The target is a halocyanin domain-containing protein from Halorubrum.

Target sequence: MRDSSRRALLAAAGTAGATALAGCADAVLPGAGGDDAGGSGDERVDRTGEETVAVDVGADDGFAYAPAHVRVDPGTTVVWEWTGKGGGHNVYAVDGSFESELVAEEGHTYERAFETPGTHEYVCTPHQTRGMRGSVKVVSPGDG

Starting minibinder sequence: QSKAEIARMVLEMMSDFLREKLGVEIGEEDLTEEIVDELYDYVMEKFEERGGLSAENRAFVEDRFRRQKKNVRKEAEIEAKAAAQ

Computed backbone of the complex, before any changes:
Amino acid sequence: MRDSSRRALLAAAGTAGATALAGCADAVLPGAGGDDAGGSGDERVDRTGEETVAVDVGADDGFAYAPAHVRVDPGTTVVWEWTGKGGGHNVYAVDGSFESELVAEEGHTYERAFETPGTHEYVCTPHQTRGMRGSVKVVSPGDG
Amino acid sequence: QSKAEIARMVLEMMSDFLREKLGVEIGEEDLTEEIVDELYDYVMEKFEERGGLSAENRAFVEDRFRRQKKNVRKEAEIEAKAAAQ
């Protein structure tokens, strides 16, 4: 397996530009905190005030969460909903605190209530190298 | 030292590995079993440079890589089944 090249398709791909957005040169003035404003996949979407927030698994070309980055109140339930695109996906917490099954089936769901303030980062395990990543930012009580 | 801190360090090392060692831009390749094995070696070398891991933290990192490898295999099986249609 390892010695036979499986890279023939990649040799032809040179410049296809499904690039991650580079927001650092685009520095937003004080208060940005590292999250960019705008309509890009890196933008954090404000969902505070909602009891339940839906996130598609396998959005866009099938290798994204949409919205990828959300801001929520403590106690919000996030519901990941599989679109059936892009093959098998999971929701895998970077710190190991939560992990969904890896499934491809359209209509599969996984949900979790988020209580602890802070940013909870996650990836799709097999597609993290494609940039299939997301986060749930739980706001601190009283910031509101 | 916490599991959350260790996991965050692993993610940082993974990003460094992809950028520095493979020369591949993020977004062009799936994670494969071969890459997971190479990442494991890289990550463990980097932890040694930072003073090593306790036995408990080493077990945590090893379990994390075992789970990643399992998930990558499952995705490959899903893709193979789809291609056979």

All structures and binding changes described here are a computational model's predictions, not experimental observations.

Problem: With the starting binder as the reference, does editing it with E28Y+K74F make its association with the target less stable?

Solution: Yes, predicted association becomes far less stable. In the reference, K74 on helix 3 lies against target L102 and hydrogen-bonds to its backbone, while loop residue E28 has no steady partner. The mutant cannot be placed reliably. Losing the lysine's contacts is a plausible cause, but neither edit is tested alone.

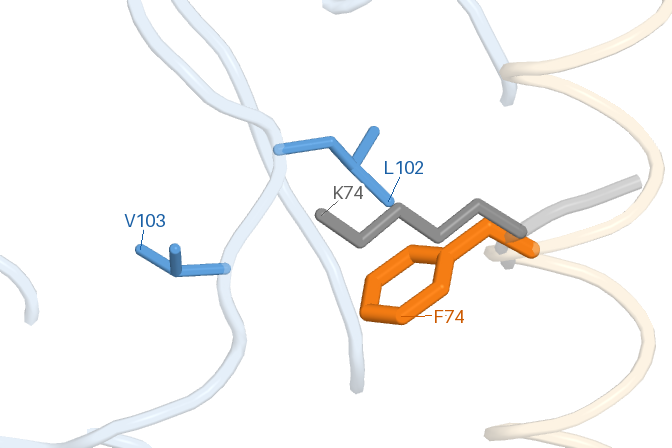
K74F overlaid on the reference pose, with the old side chain gray, the new one orange, and target L102 and V103 blue. Only one of the repeated predictions is pictured each time, with dashes for its possible hydrogen bonds; only those that persist from model to model count as bonds in the text.

Problem: Gain, loss or no change from L31K?

Solution: A large predicted loss. The binder's loop residue L31 nestles against target P126, Q128 and T129, with backbone hydrogen bonds to P126 and T129. With lysine, no dependable binding arrangement emerges, perhaps because this snug site accommodates a charge poorly.

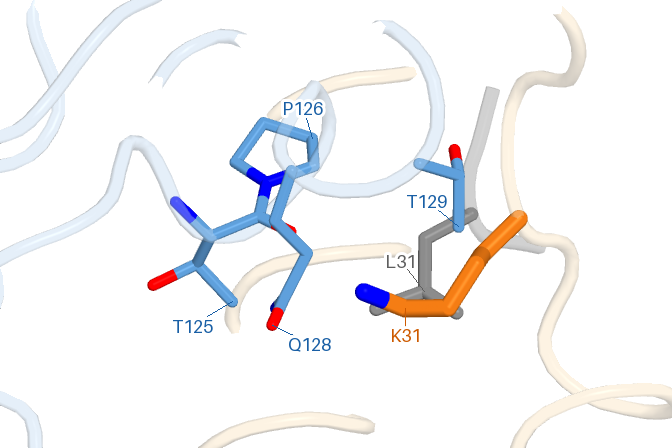
L31K overlaid on the reference pose, beside target T125, P126, Q128 and T129.

Problem: Is complex formation favoured or disfavoured by E29V?

Solution: Favoured, in the model. This loop position keeps its backbone hydrogen bond to target T129, so its own contacts do not explain the gain. The binder shifts: K3 meets target D95, M14 meets target T129, and L11 trades target V94 for R133, while L31 loses some contacts. This mutant becomes the reference.

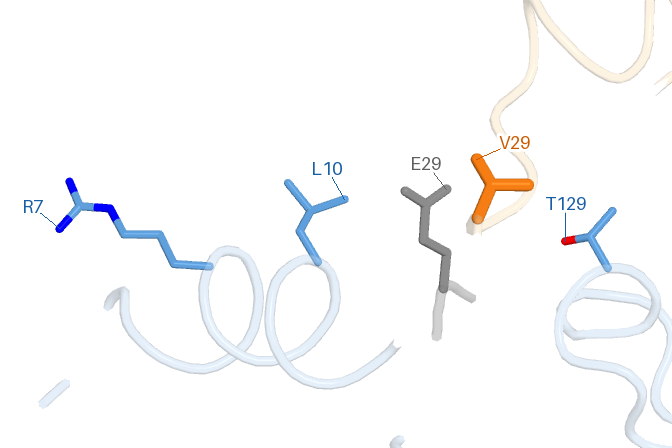
E29V with target R7, L10 and T129.

Problem: Should I prioritize E75L when choosing which binders to make?

Solution: No particular reason; predicted binding is about the same, and the reference stands. On helix 3, E75 hydrogen-bonds to the backbone of target G88. Leucine gives up that bond but, in a shifted pose, still touches target G88, P126 and H127, which may compensate.

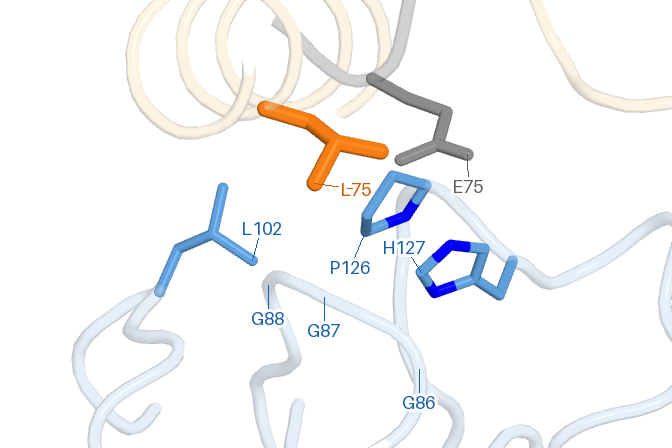
E75L with target G88, L102, P126 and H127.

Problem: Could you tell me whether the Q68M mutant is expected to keep, gain or lose binding?

Solution: It is expected to gain binding. Q68 on helix 3 only grazes target T125 and Q128, whereas methionine settles against T125. The pose shifts, and binder N71 loses its hydrogen bond to that threonine. A flexible nonpolar side chain may suit the threonine's methyl group better. Q68M joins E29V in the reference.

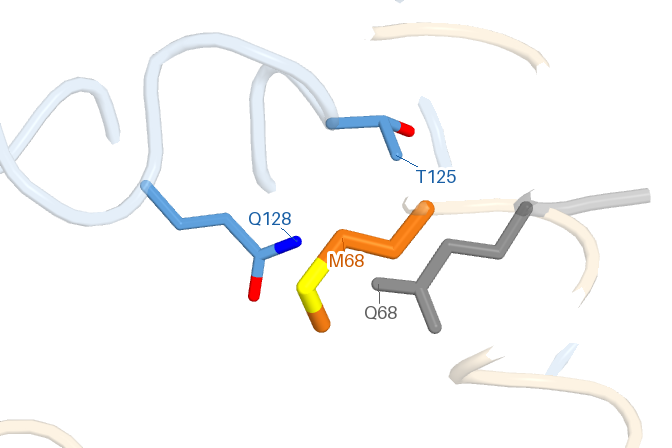
Q68M with target T125 and Q128.

Problem: How does predicted affinity change with K3H+I78T?

Solution: Predicted affinity falls. On helix 1, histidine scarcely reaches target D95, where lysine rests. On helix 3, threonine loses isoleucine's light contact with target G88, L102 and A104. Less positive charge near the aspartate or less nonpolar surface could be responsible, but the edits are not separated, and contacts also rearrange elsewhere.

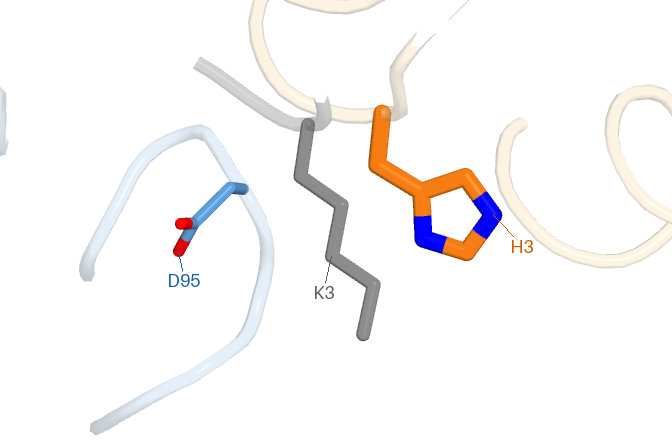
K3H with target D95.

Problem: Does L11A+E34S make the association less stable?

Solution: No, computed stability is about the same. Alanine on helix 1 retains little of leucine's contact with target R133, while binder R64 picks up target V94. Position 34 on helix 2 has no lasting contact either way. Neither original side chain seems essential, though both stay in the reference.

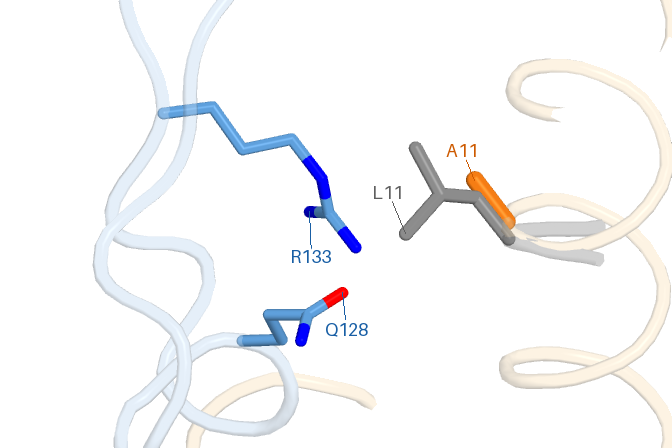
L11A with target Q128 and R133.

Problem: Gain, loss or no change from R67H+E75P?

Solution: A large loss is predicted. On helix 3, R67's salt bridge to target E99 gives way to a histidine hydrogen bond. Proline at 75 touches target L102 and P126 but loses the bond to target G88, and it may also distort the helix. Either edit could contribute.

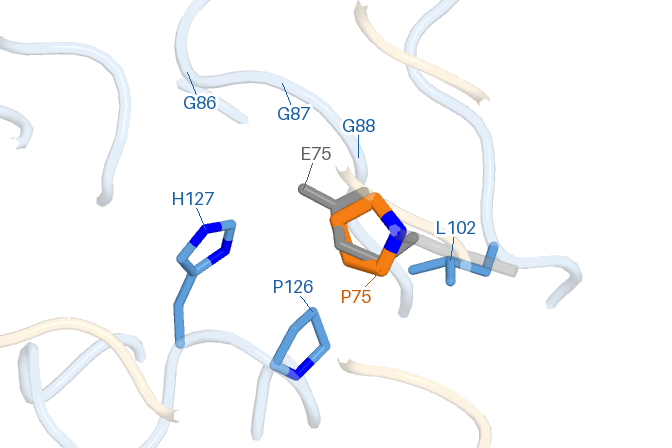
E75P with target G88, L102, P126 and H127.

Problem: Is complex formation favoured or disfavoured by R64Q+E75H?

Solution: Favoured, by prediction. Position 64 on helix 3 exchanges a hydrogen bond to the backbone of target V94 for packing and hydrogen bonding with target Y92. H75 loses glutamate's bond to target G88 but bonds to target H127 and fits among G88, L102 and P126. Its ring may supply packing and polarity together. As the pose shifts, binder L31 regains its backbone bond to target P126, and binder N71 bonds to target E99. The credit belongs to the pair, and both edits enter the reference.

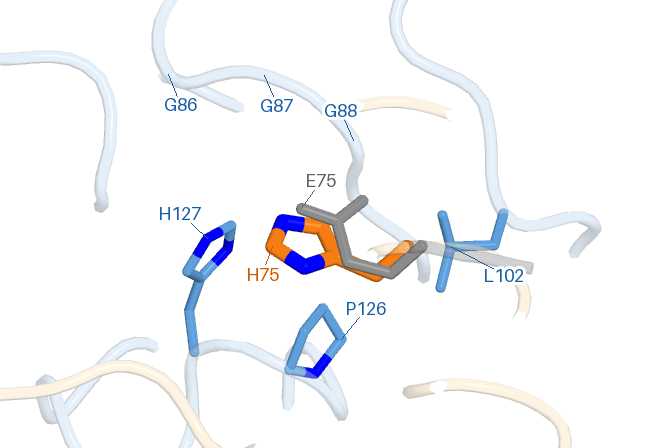
E75H with target G88, L102, P126 and H127.

Problem: Should I prioritize L31Q?

Solution: No, deprioritize it; predicted binding falls. Glutamine hydrogen-bonds to the backbone of target T125, Q128 and T129, but leucine's backbone bond to target P126 and packing against Q128 disappear. The binder moves, and its L22 and M68 lose their packing. The new polar bonds apparently cannot replace a good nonpolar fit.

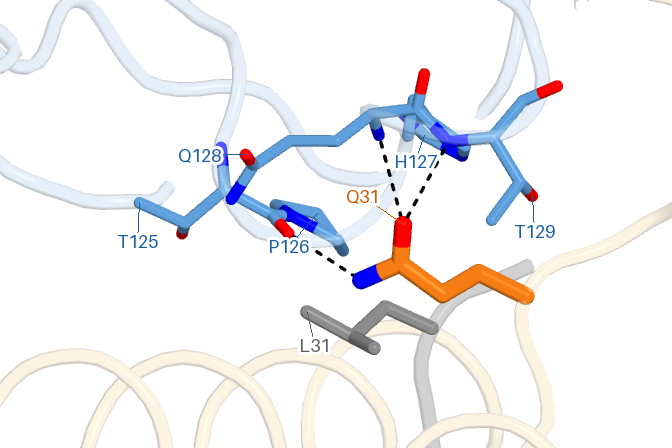
L31Q with target T125, P126, Q128 and T129.

Problem: Would you expect the L11I mutant to keep, gain or lose binding?

Solution: It is expected to keep it. L11 now just brushes target V94, Q128 and R133, and isoleucine sits more firmly on V94 without a clear benefit. The position appears tolerant, and leucine stays.

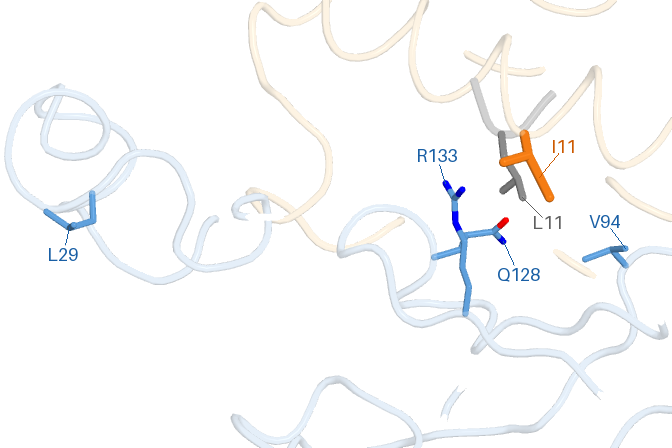
L11I with target V94, Q128 and R133.

Problem: What happens to predicted affinity with K3A+E25L?

Solution: Predicted affinity holds steady, leaving the reference as it is. Alanine still touches target D95, suggesting that a positive charge at binder position 3 is dispensable. Loop position 25 merely skims target T129 with either side chain.

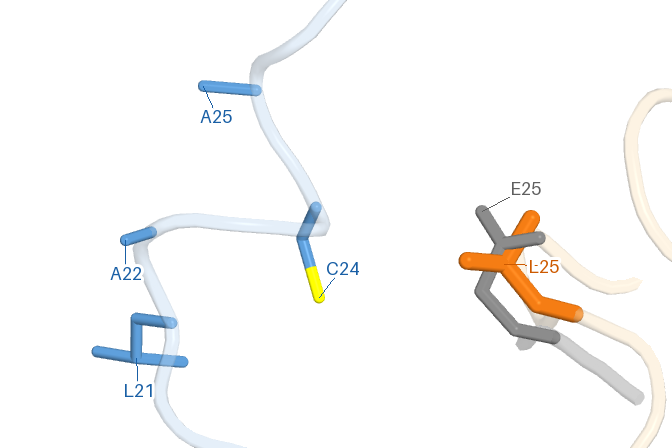
E25L with target L21, A22, C24 and A25.

Problem: Does E38Q make the association less stable?

Solution: No, modelled stability is about the same. This helix 2 position loses contact with target M1, and a shift separates binder L22 from target R6 and L10. Contacts near the target's N-terminus therefore seem to contribute little. E38 stays.

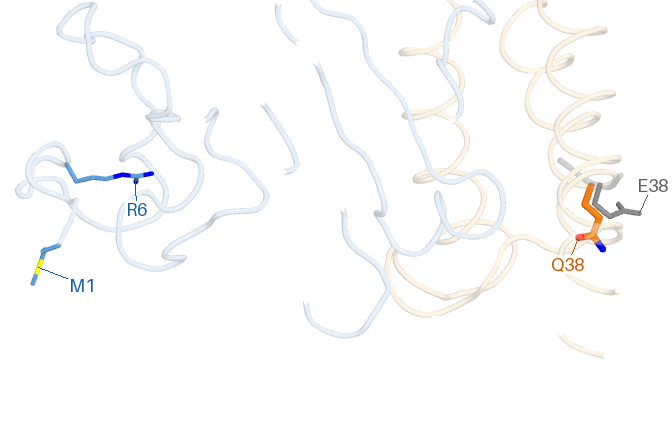
E38Q with target M1 and R6.

Problem: Gain, loss or no change from V72L?

Solution: Essentially no predicted change. On helix 3, the longer leucine presses against target T125 and P126, which valine hardly reaches, and binder I78 gains contact with target V103. The contacts do not explain why closer packing brings no benefit. V72 stays.

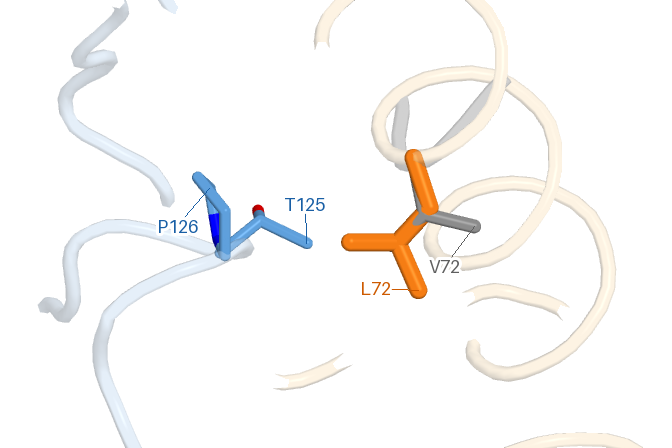
V72L with target T125 and P126.

Problem: Is complex formation favoured or disfavoured by L22F+Q64N?

Solution: Neither; predicted formation is much the same, so the reference stands. Phenylalanine on helix 1 loses leucine's contacts with target R6 and L10. The shorter asparagine keeps the hydrogen bond to target Y92 without the packing. Both losses appear tolerable.

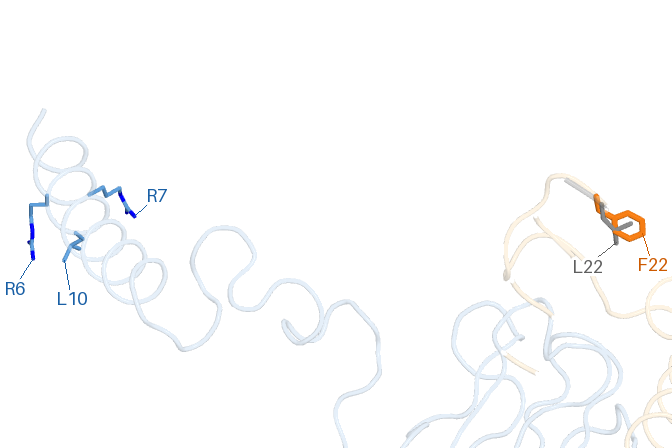
L22F with target R6, R7 and L10.

Problem: Should I prioritize Q64V?

Solution: No particular reason; predicted binding is about unchanged, and Q64 stays. Valine gives up the hydrogen bond and most of the contact with target Y92. This hints that H75 matters more in R64Q+E75H, although removing arginine could also be what helps.

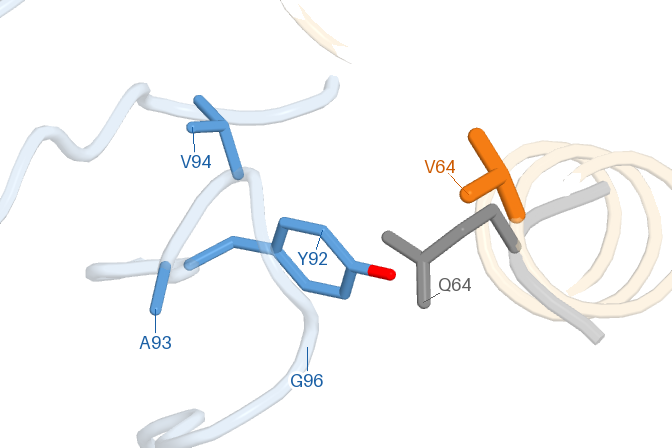
Q64V with target Y92, A93, V94 and G96.

The best design overall carries E29V+R64Q+Q68M+E75H. It has a confidently modelled interface and is predicted to bind far better than the start.

Final sequence: QSKAEIARMVLEMMSDFLREKLGVEIGEVDLTEEIVDELYDYVMEKFEERGGLSAENRAFVEDQFRRMKKNVRKHAEIEAKAAAQ

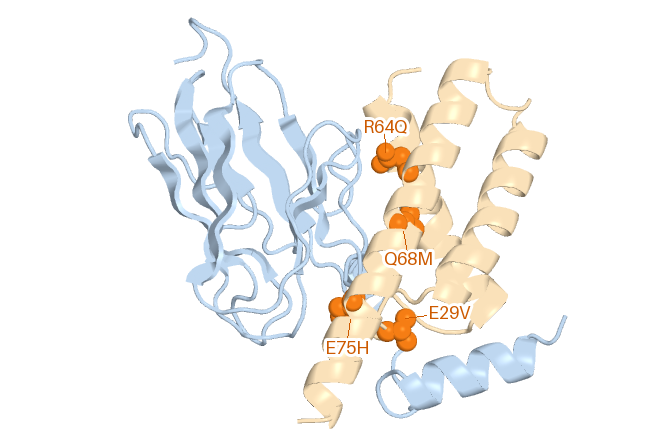
The final complex, with the target pale blue, the binder pale orange and the side chains that differ from the start as orange spheres.

The predictions favour a binder that holds the target's T125 to R130 stretch with its loop and helix 3. In the loop, they prefer nonpolar leucine at 31 to lysine or glutamine, and valine at 29 to glutamate. The backbones of binder G27, V29 and L31 bond to target T129, and binder D30 pairs with target R130.

On helix 3, they favour methionine at 68 against target T125 and, alongside a neutral residue at 64, histidine at 75 against target H127. Keeping binder R67 near target E99 and binder K74 near target L102 looks prudent, as does avoiding proline at 75, though that evidence comes from paired edits. K3H+I78T is also disfavoured. Binder positions 11, 22, 25, 34, 38 and 72 tolerate the substitutions tried, and extra contact alone does not guarantee stronger predicted binding.